# A nanobody against an archaeal TusA family protein

The surface covered by this nanobody combines a helical stretch, several strands and their neighbouring loops, with charged side chains set among nonpolar ones. It belongs to a sulfurtransferase TusA family protein from Thermoprotei. Every structure here is computed, and each change in binding reflects a model's assessment of the interface rather than a measurement.

Target sequence: MSSEKKRFTIDLEKEAVTCGGVVAAILTNLKRVKPGEELYVKAGEDQIKELNEILDLLNRHEIIKIITKYSDREYILMRLK

Starting nanobody: EVQLVESGGGLVQAGGSLRLSCAASGFTLSDYRTYWYRQAPGKEREWVAAILRTGGTGYADSVKGRFTISRDNSKNTVYLQMNSLKPEDTAVYYCNVDKYIGVGIYEEYWGQGTQVTVSS

The predicted pose of the binder on its target:
């Protein structure tokens, strides 16, 4: 079960309901992601706008970078700080 | 016109030190985030360290406490000071810079890499 390259996963359709929204779900999951570790994010179609807004904010504050974009709702992120 | 050039690699005994340099030309390094990555034979490339536009730094757990990233804006150069080197640090080290343009869009450049070999 150990991983040399840790990647965490968020299914936003499921977790946004539990966490009280897309932003809350992403911020909560980022707490356990260390610098250099990855976060896979998948969103529903109705979540694209809110996802774009939080990803833009996190990039501008240099918290993450997007290392892979599969679509406008499916990304791999890397934590920077 | 735009160029990143790494230097400072070489052969060193375990426990030794090296300083890598990443010199930029054609753009101002402080407008970009700068990363060091490394790749050992047969392994995936891995992130080692970053220095952000704000000057904040980050390190992979495997190098934290041993490696230090820094930027000298007057020389348009980023350094990676590598202390207490281990054979596991043997790899080609790459300098990489990026600038955020928009969600999923980055202006990005890579250097050619410099070999670091740590003998036991």
């Amino acid at each position: 079960m150990s991983s040399e390259k840790k990647r965490f996963t968020i299914d936003l359709e499921k977790e946004a309901v539990t966490c009280g929204g897309v932003v809350a779900a992403i911020l909560t999951n980022l707490k356990r992601v260390k610098p250099g570790e990855e976060l896979y994010v998948k969103a529903g179609e109705d979540q694209i706008k809110e996802l774009n807004e939080i990803l833009d904010l996190l990039n501008r504050h240099e918290i993450i970078k997007i290392i892979t974009k599969y679509s406008d709702r499916e990304y791999i992120l890397m934590r920077l700080k | 016109e735009v160029q990143l050039v790494e230097s400072g690699g070489g052969l060193v005994q375990a426990g030794g030190s090296l300083r890598l340099s990443c010199a930029a030309s054609g753009f101002t390094l402080s407008d970009y985030r700068t990363y060091w990555y490394r790749q050992a034979p047969g392994k995936e490339r891995e992130w080692v360290a970053a220095i952000l536009r704000t000057g904040g730094t980050g390190y992979a757990d495997s190098v934290k406490g041993r490696f230090t990233i820094s930027r000298d804006n007057s020389k348009n150069t980023v350094y990676l000071q590598m202390n207490s080197l281990k054979p596991e640090d043997t790899a080609v080290y790459y300098c990489n810079v990026d600038k955020y343009i928009g969600v999923g869009i980055y202006e990005e450049y890579w250097g050619q890499g410099t070999q670091v070999t740590v003998s036991s």

Numbering runs sequentially along each chain, with no antibody scheme, and all changes are in the binder. At the start, its CDR3 loop lies across the target's helical D56 and N59 and strand residues K65 and I66. CDR1 and CDR2 meet target loop residues E62 and L80, while framework W47 rests on the target's P35, G36 and M78.

## 1. Y35A, G104Y and Y106R

At first look, Y35A in CDR1 with G104Y and Y106R in CDR3 seems to hurt predicted binding badly. In the starting design, Y35 rests on target K65 and L80, Y106 hydrogen-bonds to target N59 and the I66 backbone, and G104 skims target I66 and K69. The mutant has no reliable pose. Losing two aromatic rings while adding a positive charge near the target's lysines is a plausible cause.

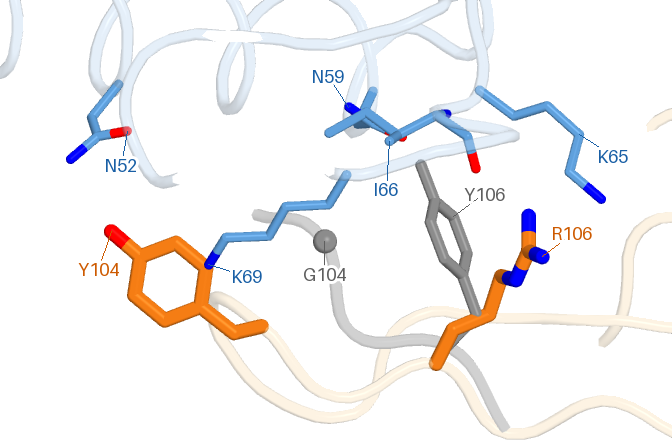
Y106R and G104Y overlaid on the earlier pose near target N59, K65, I66 and K69, with old side chains gray, new ones orange and target residues blue. In every panel, a dashed line is a polar contact in that particular model; the description keeps to bonds found in a majority of the models.

## 2. R33W, L52K and V103Y

For binding the target, R33W (CDR1), L52K (CDR2) and V103Y (CDR3) are predicted to be strongly detrimental. R33 and L52 ordinarily share target E62 and L80, while V103 fits against target N52, L55, D56 and Y75. No dependable pose emerges. The larger rings may crowd these sites, and the lysine brings charge close to target K81.

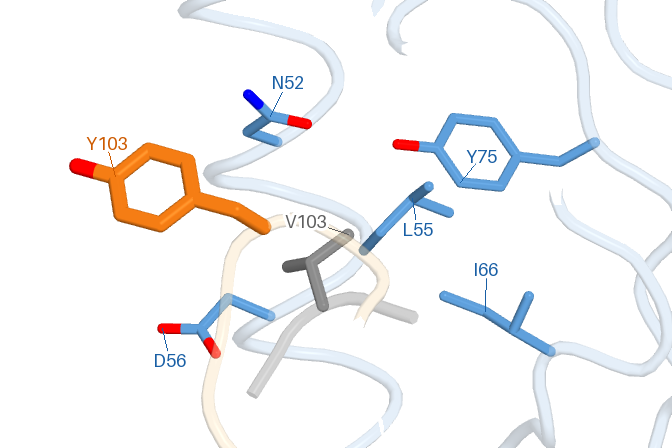
V103Y beside target N52, L55, D56, I66 and Y75.

## 3. G104Y and Y106F

With G104Y and Y106F, predicted affinity falls. Y104 gains packing against target K69, but F106 merely brushes target I66, without the tyrosine's hydrogen bonds or its contact with target K65. New contacts elsewhere, including binder N96 to target K65, do not appear to compensate. The starting design stays in place.

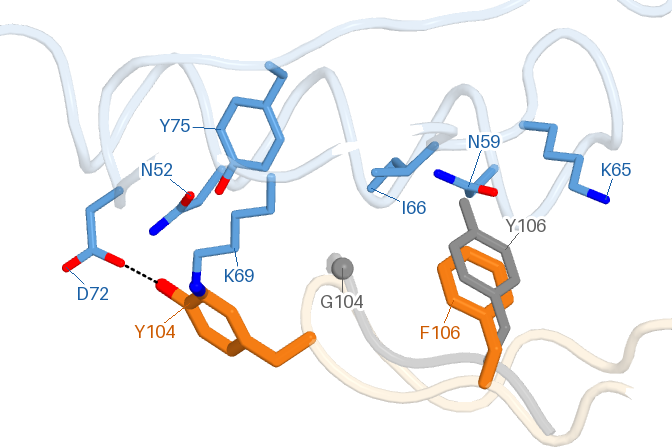
Y106F and G104Y near target N59, K65, I66 and K69.

## 4. G58Y, V103I and Y106H

A first reading of G58Y (CDR2), V103I and Y106H suggests that they help predicted binding. Where glycine hardly reaches target L80, Y58 lays a ring against target P35 and K81. The longer I103 retains target L55, D56 and Y75 and trades N52 for nonpolar I66. H106 holds no lasting contact, so the hydrogen bonds of Y106 are evidently dispensable here. Added packing may explain the gain, and all three changes carry forward into the best design so far.

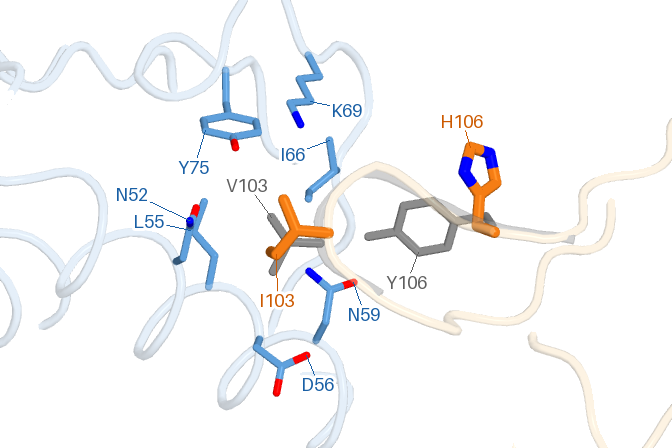
V103I and Y106H near target L55, D56, N59, I66 and Y75.

## 5. R33K, Y58F and Y100R

As far as binding goes, R33K, Y58F and the CDR3 change Y100R are expected to be very harmful. In the best design so far, Y100 hydrogen-bonds to target D56 and lies along target N59 and R60. An arginine there could be repelled by R60. The other changes shorten the side chain facing target E62 and remove the hydroxyl near target K81, but without a trustworthy pose their effects remain unclear.

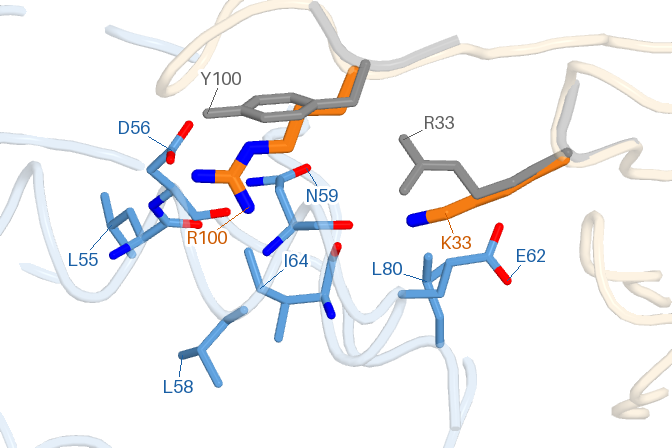
Y100R and R33K overlaid on the earlier pose near target D56, N59, E62 and L80.

## 6. Y58R, D98S and I103V

Given Y58R, D98S (CDR3) and I103V, predicted affinity drops sharply. The model cannot place this mutant with confidence. Serine cannot reproduce the salt bridge from D98 to target K65, and arginine puts a like charge where Y58 meets target K81. Valine at 103 is compatible with the starting pose, which makes the charge changes the likelier explanation.

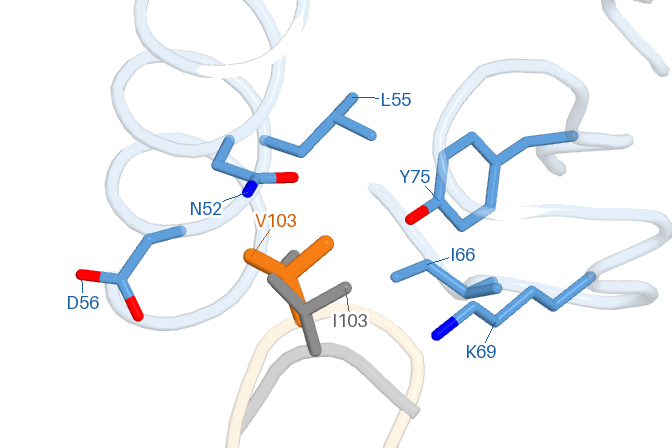
I103V among target L55, D56, I66 and Y75.

## 7. T54Y, Y100F and G102Y

On a quick assessment, T54Y (CDR2), Y100F and G102Y (CDR3) greatly weaken modelled binding. Y54 gives up threonine's hydrogen bond to target E62. F100 still lies on target D56 and N59 but has no hydroxyl to offer D56, and Y102 only grazes D56, as glycine does. The added bulk seems to buy little while polar contacts on both acids are lost.

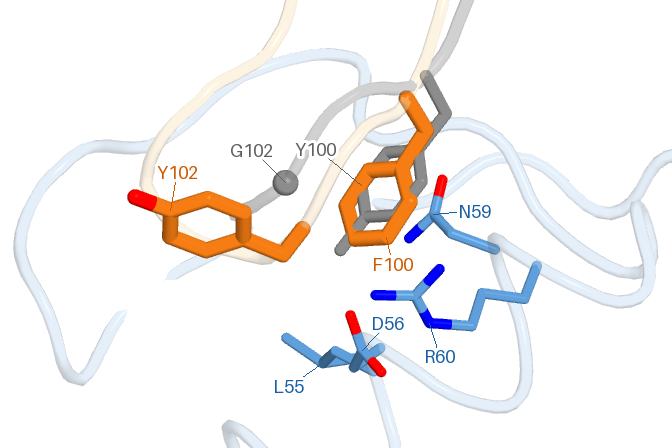
Y100F and G102Y near target L55, D56, N59 and R60.

## 8. R53Q, Y100F and I103F

In terms of binding, R53Q (CDR2), Y100F and I103F are predicted to be severely detrimental. Q53 preserves the backbone hydrogen bond to target E62 but loses arginine's salt bridge and packing. F100 again cannot hydrogen-bond to target D56. F103 reaches D56 through its backbone, yet abandons isoleucine's fit against target L55, I66 and Y75, perhaps because the ring is too large.

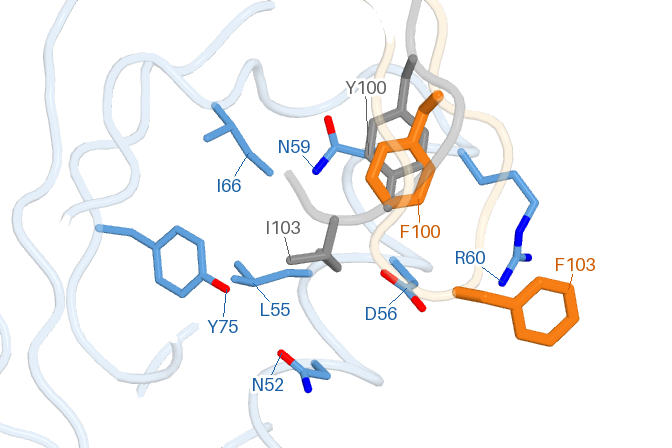
Y100F and I103F near target L55, D56, N59, I66 and Y75.

## 9. L52R and Y100K

With L52R and Y100K in place, affinity is expected to decrease steeply. No convincing pose is found. L52 normally packs against target E62, L80 and K81, and Y100 against target D56, N59 and R60. Each site offers an acid but also a basic residue, so a flexible cation may be a poor substitute for a neutral packing surface.

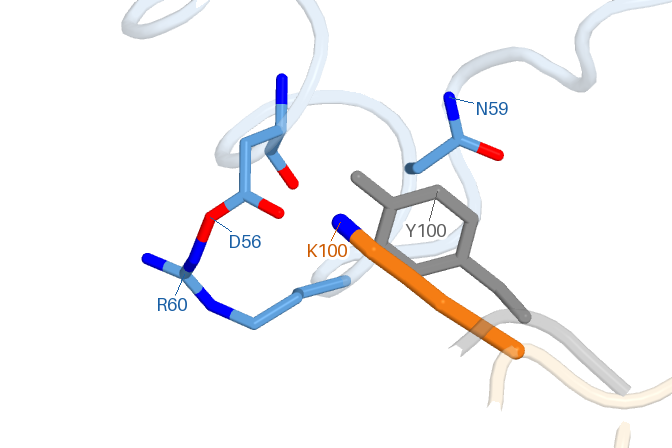
Y100K overlaid on the earlier pose beside target D56, N59 and R60.

## 10. T54A and Y100T

At a glance, T54A and Y100T seem to hurt computed binding. Alanine loses the hydrogen bond to target E62, and the short T100 touches only target N59, leaving D56 and R60. The salt bridge from binder D98 to target K65 also disappears, which suggests that the disturbance spreads beyond the changed positions.

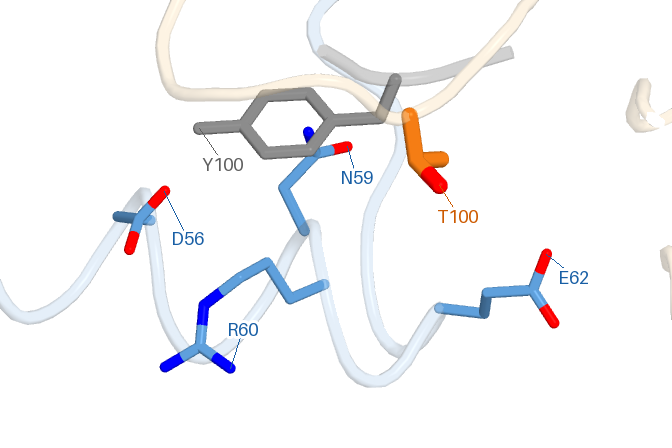
Y100T near target D56, N59, R60 and E62.

## 11. R53Y and G102H

Where binding is concerned, R53Y and G102H are predicted to be detrimental. Y53 keeps the backbone hydrogen bond and packing with target E62 but cannot form a salt bridge. H102 engages target D56 no more than glycine does. Binder L52 also slips off target L80 and K81, and Y58 off target P35, so the lost charge is only one possible cause.

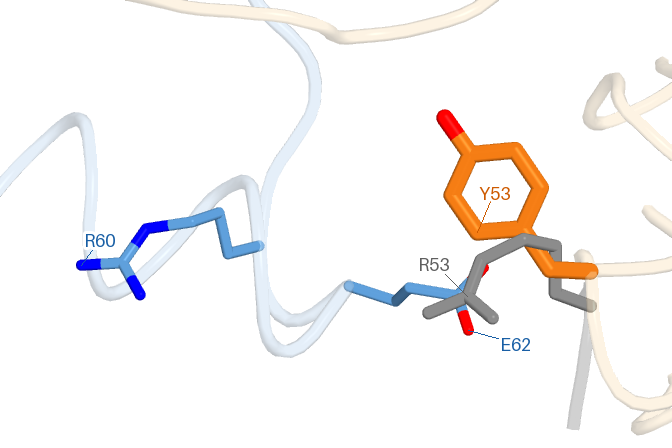
R53Y beside target R60 and E62.

## 12. T54S and H106V

With T54S and H106V, predicted affinity increases. S54 keeps the side-chain hydrogen bond to target E62 and adds a backbone one, possibly because the smaller residue lets the loop settle closer. V106 gives target I66 a nonpolar partner where histidine has no stable contact. Binder R33 gains hydrogen bonds to target N59 and the I64 backbone, although L52 leaves target L80 and K81. Both changes carry forward, and this mutant becomes the best design so far.

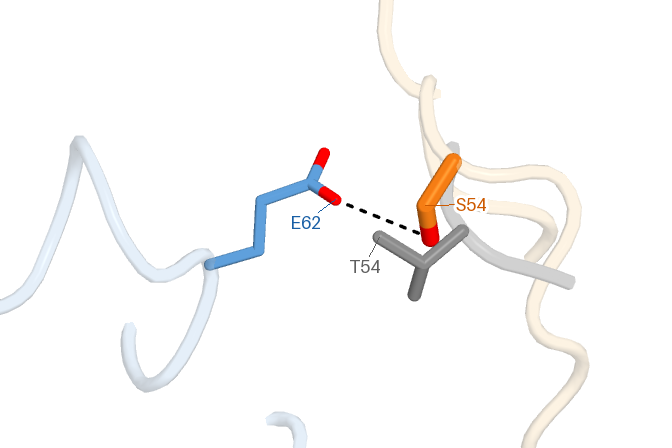
T54S beside target E62.

## 13. L52V, S54T and D98S

A first pass over L52V, S54T and D98S points to a large loss of predicted binding. V52 still packs against target E62, but T54 scarcely reaches it, and S98 gives up the salt bridge to target K65. Binder R33 and Y35 also leave target L80. Threonine can hydrogen-bond to E62 in earlier designs, so its detachment here probably depends on the accompanying changes.

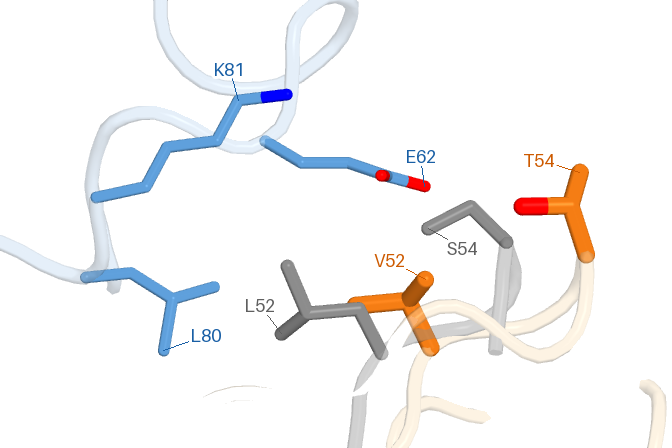
L52V and S54T near target E62, L80 and K81.

## 14. L52P, S54A and I105L

For binding, L52P, S54A and I105L (CDR3) are computed to be unfavorable. P52 maintains the contact with target E62, and L105 packs on target K69, which isoleucine only skims. A54 retains the backbone hydrogen bond to E62 but loses the one from serine's hydroxyl. That loss, or strain from proline, may outweigh the new packing.

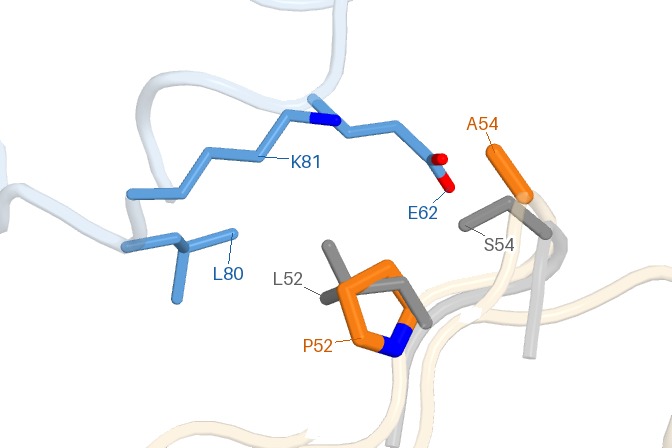
L52P and S54A near target E62, L80 and K81.

## 15. L52F and Y100N

Under L52F and Y100N, affinity is expected to fall a long way. F52 reaches target L80 as well as E62, but binder R53 and S54 lose their backbone hydrogen bonds to E62, as though the ring displaces the loop. Y100, which in the best design so far spans target D56, N59 and I66, gives way to an asparagine that makes only glancing contact.

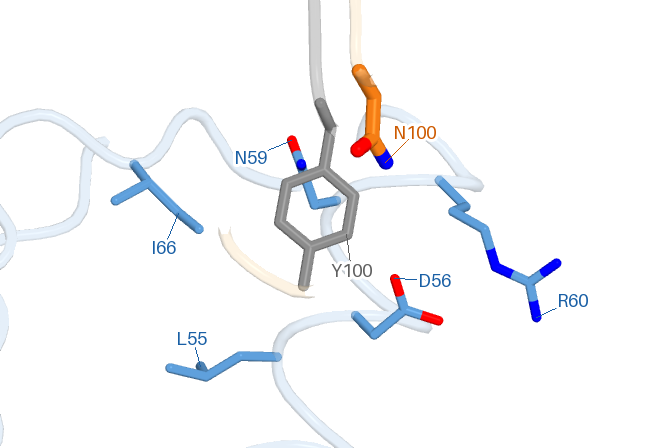
Y100N near target D56, N59, R60 and I66.

## 16. Y35F and G104Y

On first inspection, Y35F and G104Y seem to damage modelled binding heavily. F35 keeps target K65 and L80 and adds M78, while Y104 hydrogen-bonds to target N52. These local contacts do not explain the decline. Elsewhere, binder Y100 leaves target I66 and R33 loses its hydrogen bond to target N59, hinting that bulk in place of G104 rearranges CDR3.

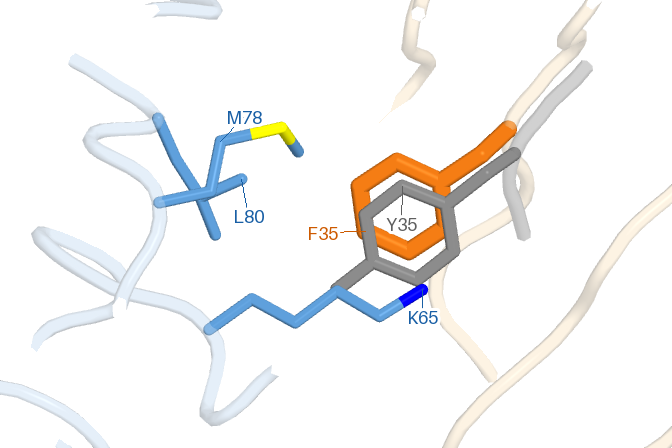
Y35F beside target K65, M78 and L80.

## 17. R33D, R53Q and Y58E

As for binding the target, R33D, R53Q and Y58E are predicted to be highly detrimental. The mutant yields no credible pose. Aspartate puts a negative charge near target E62 and is probably too short to bridge target N59, I64 and L80 as R33 does. R53Q removes another positive charge near E62, and any attraction between E58 and target K81, in place of the ring's packing, appears insufficient.

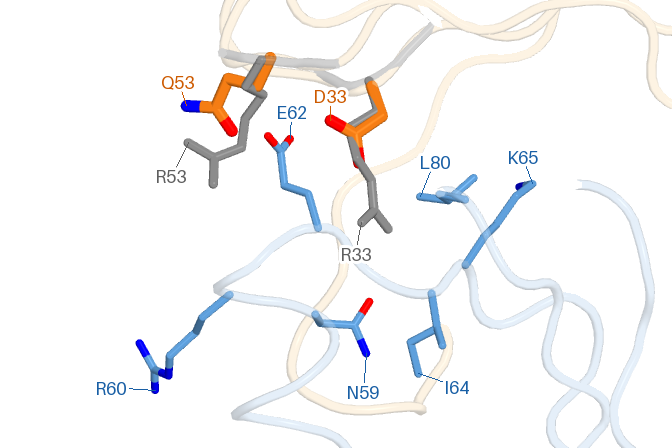
R33D and R53Q overlaid on the earlier pose near target N59, E62, I64 and L80.

## 18. L52I, D98N and Y100W

With L52I, D98N and Y100W, predicted affinity decreases drastically. Although each change looks conservative, the model settles on no reliable pose. Isoleucine alters the branching against target E62, asparagine removes the charge paired with target K65, and tryptophan replaces the hydroxyl that meets target D56 with a wider ring. Any of these could contribute.

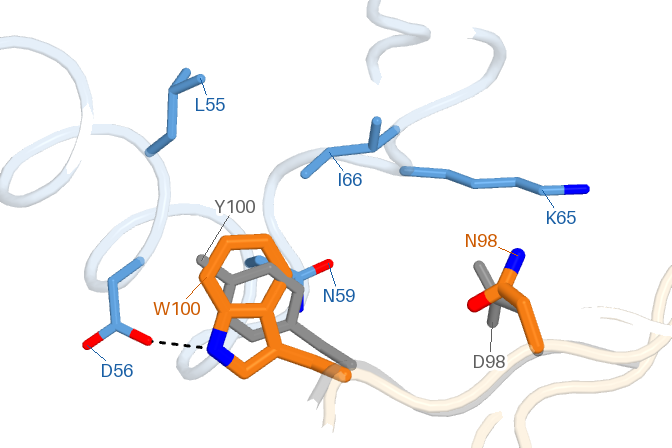
Y100W and D98N near target D56, N59, K65 and I66.

## 19. L29F and Y100K

At first sight, L29F (CDR1) and Y100K do great harm to predicted binding. Neither residue at 29 holds a contact with the target. K100 forms a salt bridge with target D56 and packs along N59 and R60, but it leaves I66, and binder S54 loses its hydrogen bonds to target E62. The ion pair seems a poor exchange for tyrosine, although F29 could also disturb the binder from within.

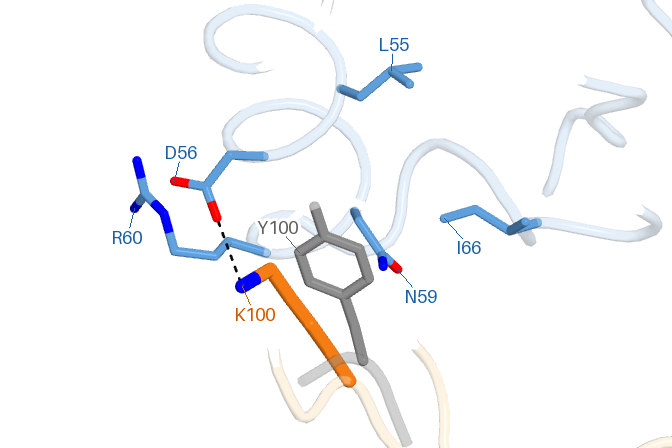
Y100K near target D56, N59, R60 and I66.

## What this target wants from a binder

The best design overall is mutant 12, which differs from the start by T54S, G58Y, V103I and Y106V. It is predicted to bind better than the starting nanobody, with moderate confidence in the modelled interface.

Final sequence: EVQLVESGGGLVQAGGSLRLSCAASGFTLSDYRTYWYRQAPGKEREWVAAILRSGGTYYADSVKGRFTISRDNSKNTVYLQMNSLKPEDTAVYYCNVDKYIGIGIVEEYWGQGTQVTVSS

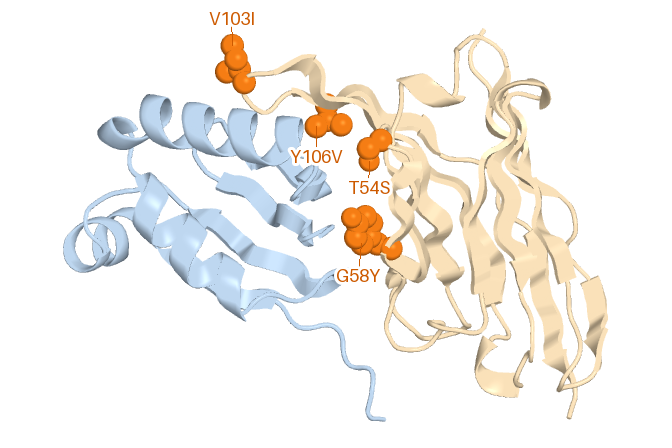
The whole final complex, with the target pale blue, the binder pale orange and side chains that differ from the start as orange spheres.

Every mutant combines changes, so preferences at single positions are inferences. In CDR3, the predictions favor tyrosine at 100, supplying a ring for target N59 and I66 and a hydroxyl for D56, with moderate aliphatic residues at 103 and 106. Target K65 is best met by acids, binder D98 and E108, supported by N96, Y35 and Y37.

Around target E62, the predictions favor arginines at 33 and 53, leucine at 52 and a small hydroxyl side chain at 54. Binder Y58 and W47 extend aromatic packing to target K81, P35 and M78.

They disfavor combinations that replace Y100, R33 or L52, neutralize D98, or put bulky rings at 102, 103 or 104. A new contact is of little predicted value when the surrounding loops lose their hold on target D56, E62 or K65.